Nanobody design against a Nothobranchius SUEL-type lectin domain protein

The target was a SUEL-type lectin domain-containing protein from Nothobranchius, possibly a single domain of it, and the binder was a nanobody. Nothing was measured experimentally; all structures and binding outcomes were computational predictions.

Target sequence: MASGLLFLLLLGIGGNMFSEAVSPIDHLIVCEDSMAELKCPQDQGIHVYYAVYGRHDTTTCSFGRPPSQLQNVTCFSFTKLITKNCNGKYNCRITASNSEFGDPCVGTYKYLDVAYSCMYPL

Starting nanobody: QLQLVETGGGLVKPGGSLRLSCVVSGFTILLYWTAWVRQAPGKELEWVSSILGLMDLIYYEDSVKGRFTISTDNAKNTLYLQMSSLKPEDTAVYYCARARWRSGRDGYDHWGQGTQVTVSS

The predicted pose of the binder on its target:
Amino acid sequence: MASGLLFLLLLGIGGNMFSEAVSPIDHLIVCEDSMAELKCPQDQGIHVYYAVYGRHDTTTCSFGRPPSQLQNVTCFSFTKLITKNCNGKYNCRITASNSEFGDPCVGTYKYLDVAYSCMYPL
Amino acid sequence: QLQLVETGGGLVKPGGSLRLSCVVSGFTILLYWTAWVRQAPGKELEWVSSILGLMDLIYYEDSVKGRFTISTDNAKNTLYLQMSSLKPEDTAVYYCARARWRSGRDGYDHWGQGTQVTVSS
């Protein structure tokens, strides 16, 4: 169901875009043992707000997984590795694995969640 | 499973206060945008307030600013809406919702069943 909330405003005159009322933070999700490229337009750099490796919901990266691997939604650790390796770059290759980030809990299927935006250079 | 359950609605006189609660399961509320959204009788859904606990980001719709306070309790995995100085126009069903904030997505992907708030003399 599409939500009418996309057209509601935080403060101001009606008709504003939902993304302006809520932070313009994007997320890149990388399922365990997968890789992805975090990419900004060529005149912008990556700015990482935070990165979390583990599981903090039951539905992300869940296809084909038994329920026992999805229930522990407090299975996660914050990491500064993505910030260290990617900030300021136009693109950055990211691999989600226990060897890269440590295993926050055995038996849970994990993912990397990178909260970021693309920013013009200061 | 992923669930959001609202409680705390009721009948209150103008100028009164209520605290709504939304207990969530299936996700860790600290890491997600969550919101209160209301629907007055015969009206469209109206966004009320949103919070992202991890980054301390909080937003309010103009008509409730200064009267309503959104918060979370991470240990209880619960979203709150403290409502004060209530007015008849605040009468609505109040829903809690989880926001999807990937670029190019719809706003809310999971909703509670709602709790009725009625402000009348």
């Amino acid at each position: 169901m599409a939500s009418g909330l996309l057209f509601l405003l935080l403060l101001g005159i009606g008709g504003n875009m939902f993304s302006e009322a809520v932070s313009p933070i994007d997320h890149l999700i990388v399922c365990e043992d997968s890789m992805a490229e975090l990419k900004c337009p060529q005149d912008q750099g990556i700015h990482v707000y935070y990165a979390v490796y583990g599981r903090h919901d039951t539905t992300t990266c869940s296809f084909g997984r038994p329920p026992s691997q999805l229930q522990n939604v407090t299975c996660f650790s914050f990491t500064k590795l993505i910030t260290k390796n990617c900030n300021g770059k136009y693109n950055c290759r990211i691999t989600a694995s226990n060897s890269e980030f440590g295993d926050p809990c055995v038996g849970t299927y994990k993912y990397l969640d990178v909260a970021y935006s693309c920013m013009y250079p200061l | 499973q992923l669930q959001l359950v609202e409680t705390g609605g009721g009948l209150v006189k103008p100028g009164g206060s209520l605290r709504l609660s939304c207990v969530v399961s299936g996700f860790t509320i600290l890491l997600y945008w969550t919101a209160w959204v209301r629907q007055a009788p015969g009206k469209e859904l109206e966004w009320v307030s949103s919070i992202l606990g991890l980054m301390d980001l909080i937003y309010y719709e103009d008509s409730v600013k200064g009267r309503f306070t959104i918060s979370t309790d991470n240990a209880k995995n619960t979203l709150y809406l403290q409502m004060s100085s209530l007015k008849p126009e605040d009468t609505a069903v109040y829903y809690c919702a989880r926001a999807r904030w990937r670029s190019g997505r719809d706003g809310y992907d999971h909703w509670g069943q709602g709790t009725q708030v009625t402000v009348s003399s």

The site spanned a target loop running from His56 to Thr60 and a strand surface bearing Tyr49, Tyr50, Phe76 and Phe78, along with His27 and Ile29. At the start, the binder's CDR1 met the loop, with Gly26 and Thr28 making backbone hydrogen bonds to target Thr58 and His56. CDR2 lay against the aromatic strands, and CDR3 reached target His27, Ile29 and Asp57. Numbering is sequential along each chain and follows no antibody scheme.

Round 1 changed binder Phe27 to Ser in CDR1, where the ring had rested against target Asp57. Against the starting design, the predicted advantage lay heavily with the start. The variant could not be placed reliably on the target. A small polar side chain may have given CDR1 too little support.

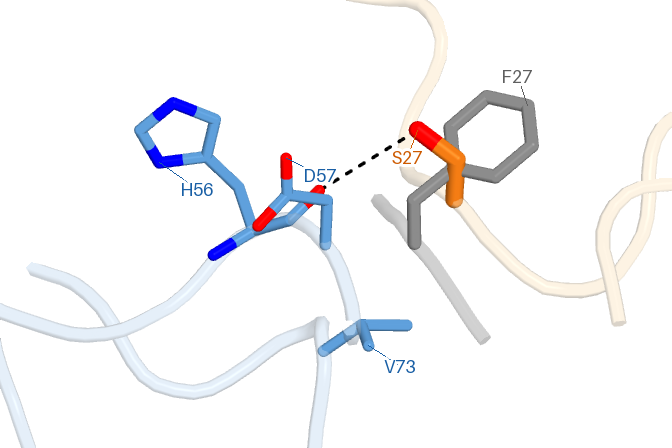
Phe27 to Ser, with the old side chain in gray, the new one in orange, and target His56, Asp57 and Val73 in blue. Here and below, any dashes link polar atoms that lie close in one sampled model; the text follows the consensus of the predictions, so the two can differ.

Round 2 changed binder Ser50 to Met, at a CDR2 position with no lasting target contact. With this replacement introduced, binding was predicted to weaken. The methionine only grazed target Phe18 and the binder shifted, suggesting that the added bulk disturbed the fit for little return.

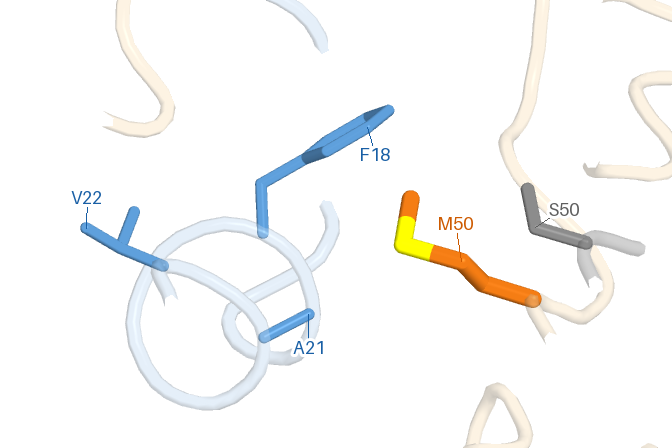
Ser50 to Met, with target Phe18, Ala21 and Val22.

Round 3 changed binder Arg98 to Lys in CDR3, where the arginine had formed a salt bridge with target Asp57. Compared with the running best, the variant showed a loss of predicted affinity. Lysine held no steady contact, and as the binder moved, its Tyr59 left target Val22. Positive charge alone was apparently insufficient without arginine's reach and hydrogen-bonding geometry.

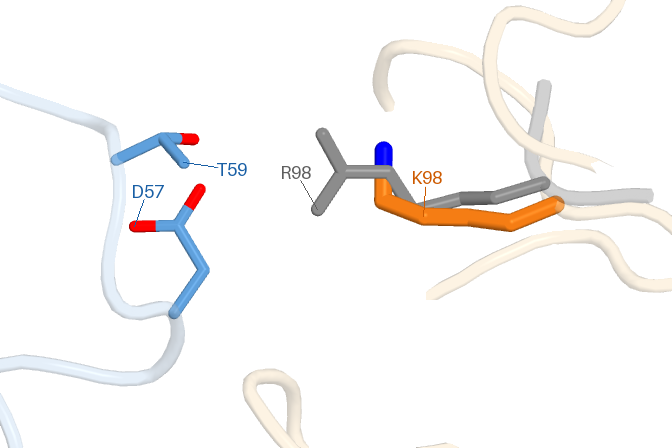
Arg98 to Lys, with target Asp57 and Thr59.

Round 4 combined binder Leu54 to His in CDR2 with Trp101 to Gly in CDR3. The leucine had lain against target Tyr50 and Phe78, and the tryptophan against target His27. This variant was modelled as a weaker binder. Histidine kept the leucine's partners, glycine made no lasting contact, and binder Tyr59 again lost target Val22. Either replacement could have cost hydrophobic packing.

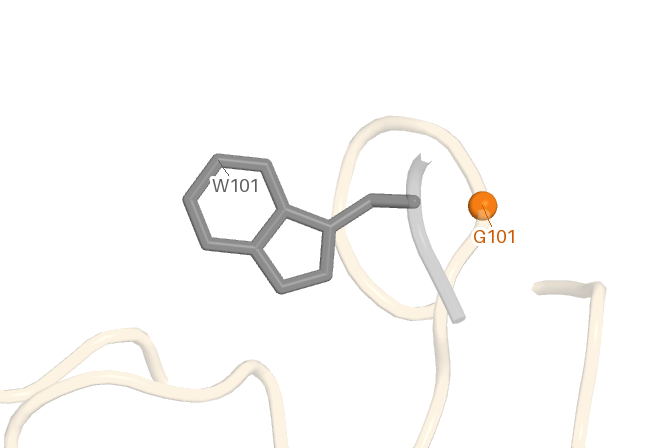
Trp101 to Gly, with the old binder laid onto the new pose and no target residue near enough to draw.

Round 5 paired binder Tyr32 to Arg in CDR1 with Tyr108 to Phe in CDR3. Tyr32 had packed against and hydrogen-bonded to target His56 and Asp57, while Tyr108 had no steady partner. When both were applied, binding was expected to strengthen, and the variant became the running best.

Arg32 formed a salt bridge with target Asp57, and Phe108 met target Phe18. In the adjusted pose, binder Leu57 reached target Ile25, while binder Arg98 and Trp101 gained hydrogen bonds to target Thr59 and Thr60, respectively. Charge pairing and nonpolar packing could both have helped, but neither replacement was tested alone.

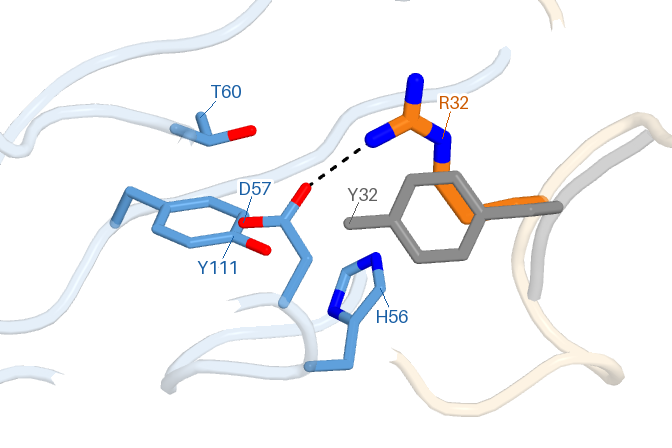
Tyr32 to Arg, with target His56, Asp57, Thr60 and Tyr111.

Round 6 changed binder Met55 to Asn in CDR2 and Gly104 to Gln in CDR3. The methionine had nestled against target Ile25, Tyr49 and Tyr50; the glycine had no regular contact. In predicted binding, the running best held a large advantage. Asn55 merely brushed target Tyr50 and Gln104 found no partner, although binder Leu31 gained target Val52. Lost hydrophobic packing was a likely cause, but replacing a flexible glycine may also have mattered.

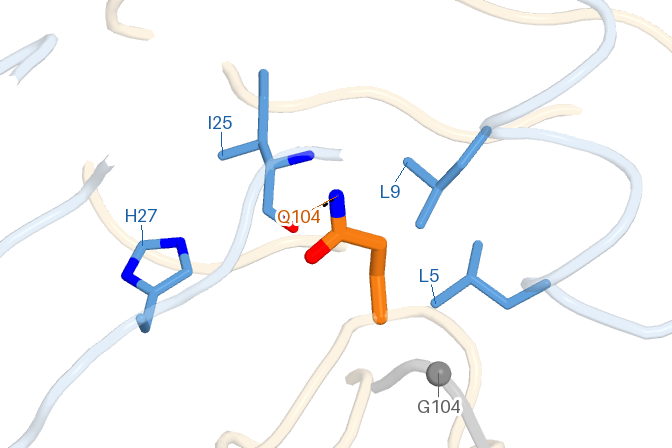
Gly104 to Gln, with the old binder laid onto the new pose and target Leu5, Leu9, Ile25 and His27 drawn.

Round 7 changed binder Leu54 to Asp and Tyr59 to Leu, both in CDR2. Leu54 had touched target Tyr50 and Phe78, whereas Tyr59 by then had no steady contact. With these introduced, binding was predicted to weaken greatly. No dependable pose emerged. Burying a carboxylate against aromatic rings would plausibly be costly, though the effect of Leu59 could not be separated.

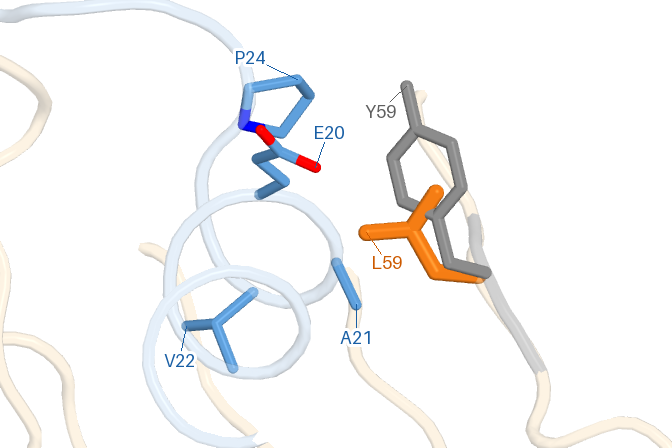
Tyr59 to Leu, with the variant laid onto the earlier design's pose beside target Glu20, Ala21, Val22 and Pro24.

Round 8 changed binder Leu31 to Phe in CDR1 and Leu54 to Phe in CDR2. Leu31 had sat against target His56, Phe76 and Phe78, and Leu54 against target Tyr50 and Phe78. Relative to the running best, computed affinity fell sharply. Both rings kept those partners and Phe31 added target Tyr50 and Val52, but the binder shifted and its Met55 lost target Ile25. The larger rings may have crowded their shared patch, touching more of it while fitting less well.

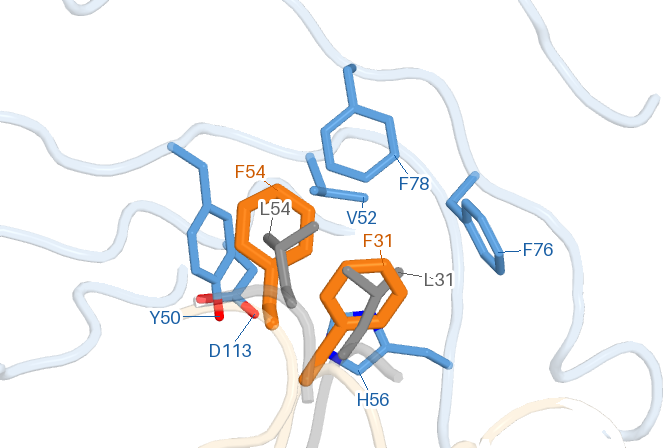
Leu31 to Phe and Leu54 to Phe, with target Tyr50, Val52, His56, Phe76, Phe78 and Asp113.

Round 9 changed binder Trp101 to His. This CDR3 tryptophan had come to contact target His27, Ile29, His56, Thr60 and Asp113, with a hydrogen bond to Thr60. The variant was predicted to be a far weaker binder. Its placement was uncertain, but the smaller, more polar ring probably could not cover the surface that the indole had spanned.

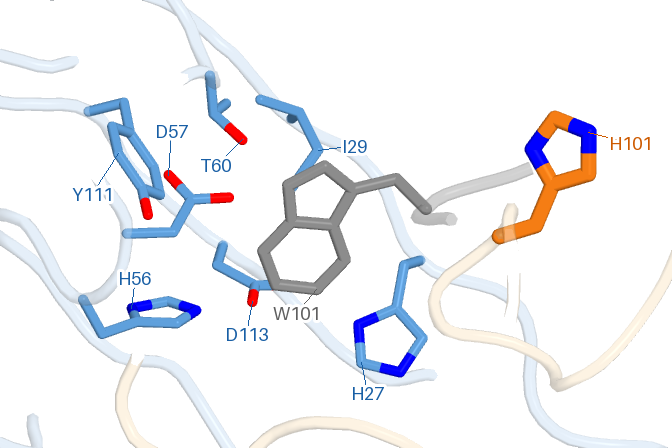
Trp101 to His, with target His27, Ile29, His56, Asp57, Thr60, Tyr111 and Asp113.

Round 10 changed binder Phe27 to Met, replacing the CDR1 ring beside target Asp57. When this was applied, modelled binding strengthened, and Met27 joined Arg32 and Phe108 in the running best. Methionine kept the Asp57 contact, and the binder resettled with its Leu2 against target Thr59 and its Arg32 against target His56. Taken with the serine result, this suggested a need for nonpolar bulk, better supplied by a flexible chain than a rigid ring.

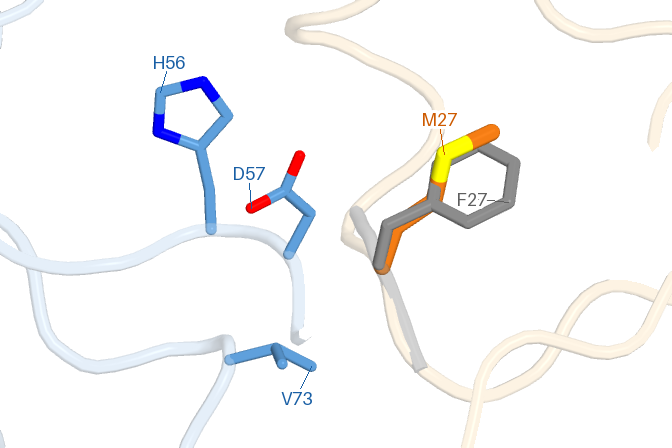
Phe27 to Met, with target His56, Asp57 and Val73.

Round 11 changed binder Arg98 to Gln in CDR3. The arginine had made a salt bridge to target Asp57 and a hydrogen bond to target Thr59. The binding prediction favored the running best by a wide margin. The variant had no trustworthy pose. Neutral glutamine cannot form a salt bridge, and the earlier lysine result suggested that both charge and shape mattered here.

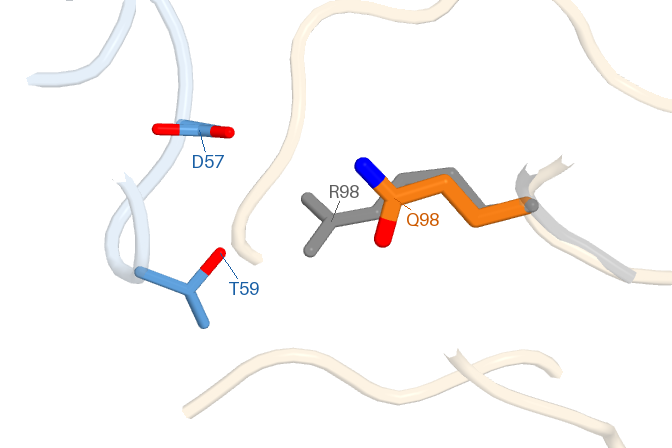
Arg98 to Gln, with the variant laid onto the earlier design's pose beside target Asp57 and Thr59.

Round 12 changed binder Arg102 to Tyr and Asp106 to Tyr in CDR3. Arg102 had no lasting contact at this stage, and Asp106 only skimmed target Leu11. With both introduced, binding was expected to weaken. Tyr102 found no partner, while Tyr106 packed against target Leu10. Binder Trp101 moved onto target Pro24, Ile25 and Asp26, giving up Ile29, His56 and its hydrogen bond to Thr60. That displacement probably outweighed the new packing, whichever replacement caused it.

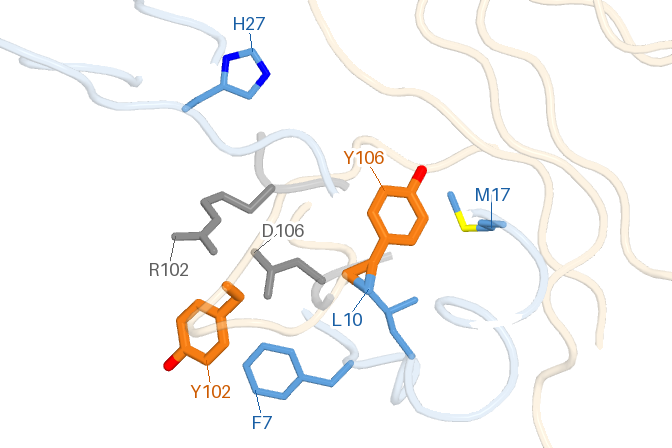
Arg102 to Tyr and Asp106 to Tyr, with target Phe7, Leu10, Met17 and His27.

Round 13 changed binder Leu31 to Tyr, at the CDR1 position touching target His56, Phe76 and Phe78. Compared with the running best, the variant showed a large loss of predicted affinity. It could not be positioned with confidence. The phenol may have been too large or too polar for the space that leucine filled.

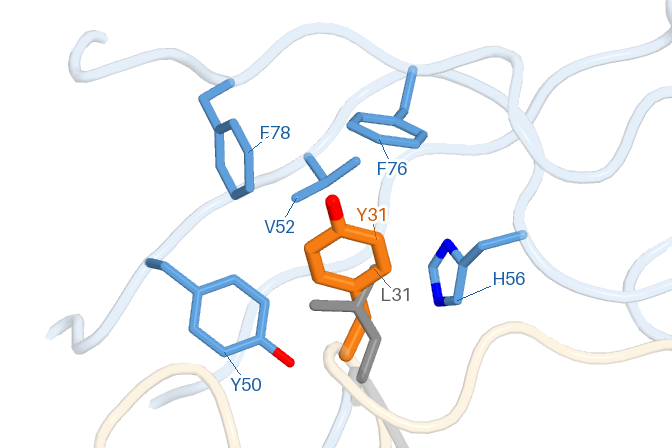
Leu31 to Tyr, with target Tyr50, Val52, His56, Phe76 and Phe78.

Round 14 changed binder Arg32 to Lys in CDR1. The arginine had leaned on target His56 and formed a salt bridge with Asp57. The variant was computed to be a much weaker binder. Although the pose shifted, lysine retained both interactions and also packed against Asp57, so the contacts did not explain the loss.

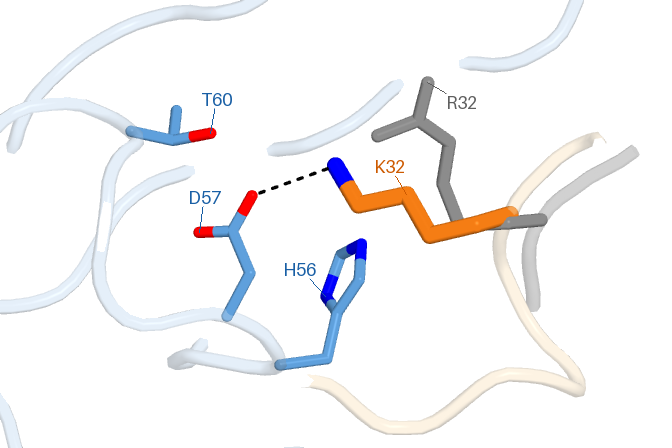
Arg32 to Lys, with target His56, Asp57 and Thr60.

Round 15 changed binder Leu31 to Arg, again at the CDR1 contact with target His56, Phe76 and Phe78. When this was applied, predicted binding weakened severely. No reliable pose was found. A long, charged side chain probably suited this largely nonpolar patch poorly, consistent with a preference for compact leucine over every larger residue tried.

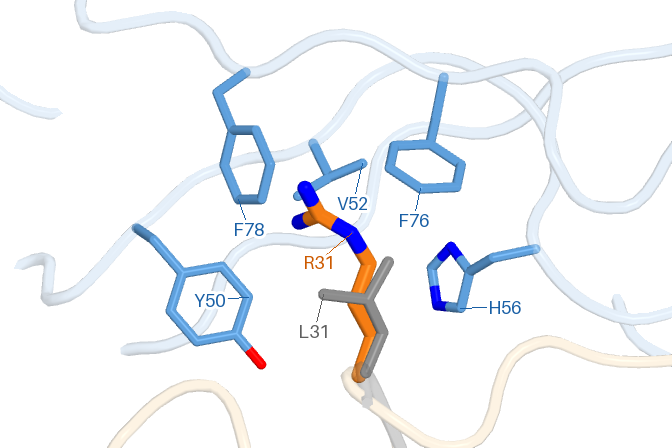
Leu31 to Arg, with target Tyr50, Val52, His56, Phe76 and Phe78.

The best design overall came from round 10 and carried Phe27 to Met, Tyr32 to Arg and Tyr108 to Phe. It was predicted to bind far better than the start, and its interface was modelled with confidence.

Final nanobody: QLQLVETGGGLVKPGGSLRLSCVVSGMTILLRWTAWVRQAPGKELEWVSSILGLMDLIYYEDSVKGRFTISTDNAKNTLYLQMSSLKPEDTAVYYCARARWRSGRDGFDHWGQGTQVTVSS

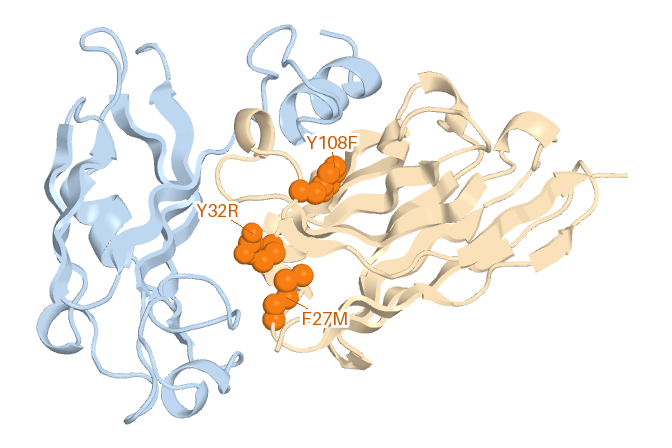
The whole final complex, with the target in pale blue, the binder in pale orange and the side chains that differ from the start as orange spheres.

At the target's loop, the predictions favored arginine at binder positions 32 and 98, both paired with target Asp57, and lysine was a poorer substitute at either. Nearby they favored flexible, nonpolar Met27, flanked by the backbone hydrogen bonds of binder Gly26 and Thr28, which were never varied. Binder position 101 did best with a broad tryptophan ring, lying against target His27, Ile29, His56, Tyr111 and Asp113 and hydrogen-bonded to Thr60.

On the target's aromatic strands, the predictions favored medium-sized hydrophobic side chains: binder Leu31, Leu54 and Met55. The evidence was most direct for Leu31, since the others were changed only in pairs, as was binder position 108, whose phenylalanine ended up against target Leu11. The predictions argued against charged, polar or bulkier residues on that aromatic surface, against serine at binder position 27 or a smaller residue at 101, and against new contacts gained by pulling binder Met55 or Trp101 away from their partners.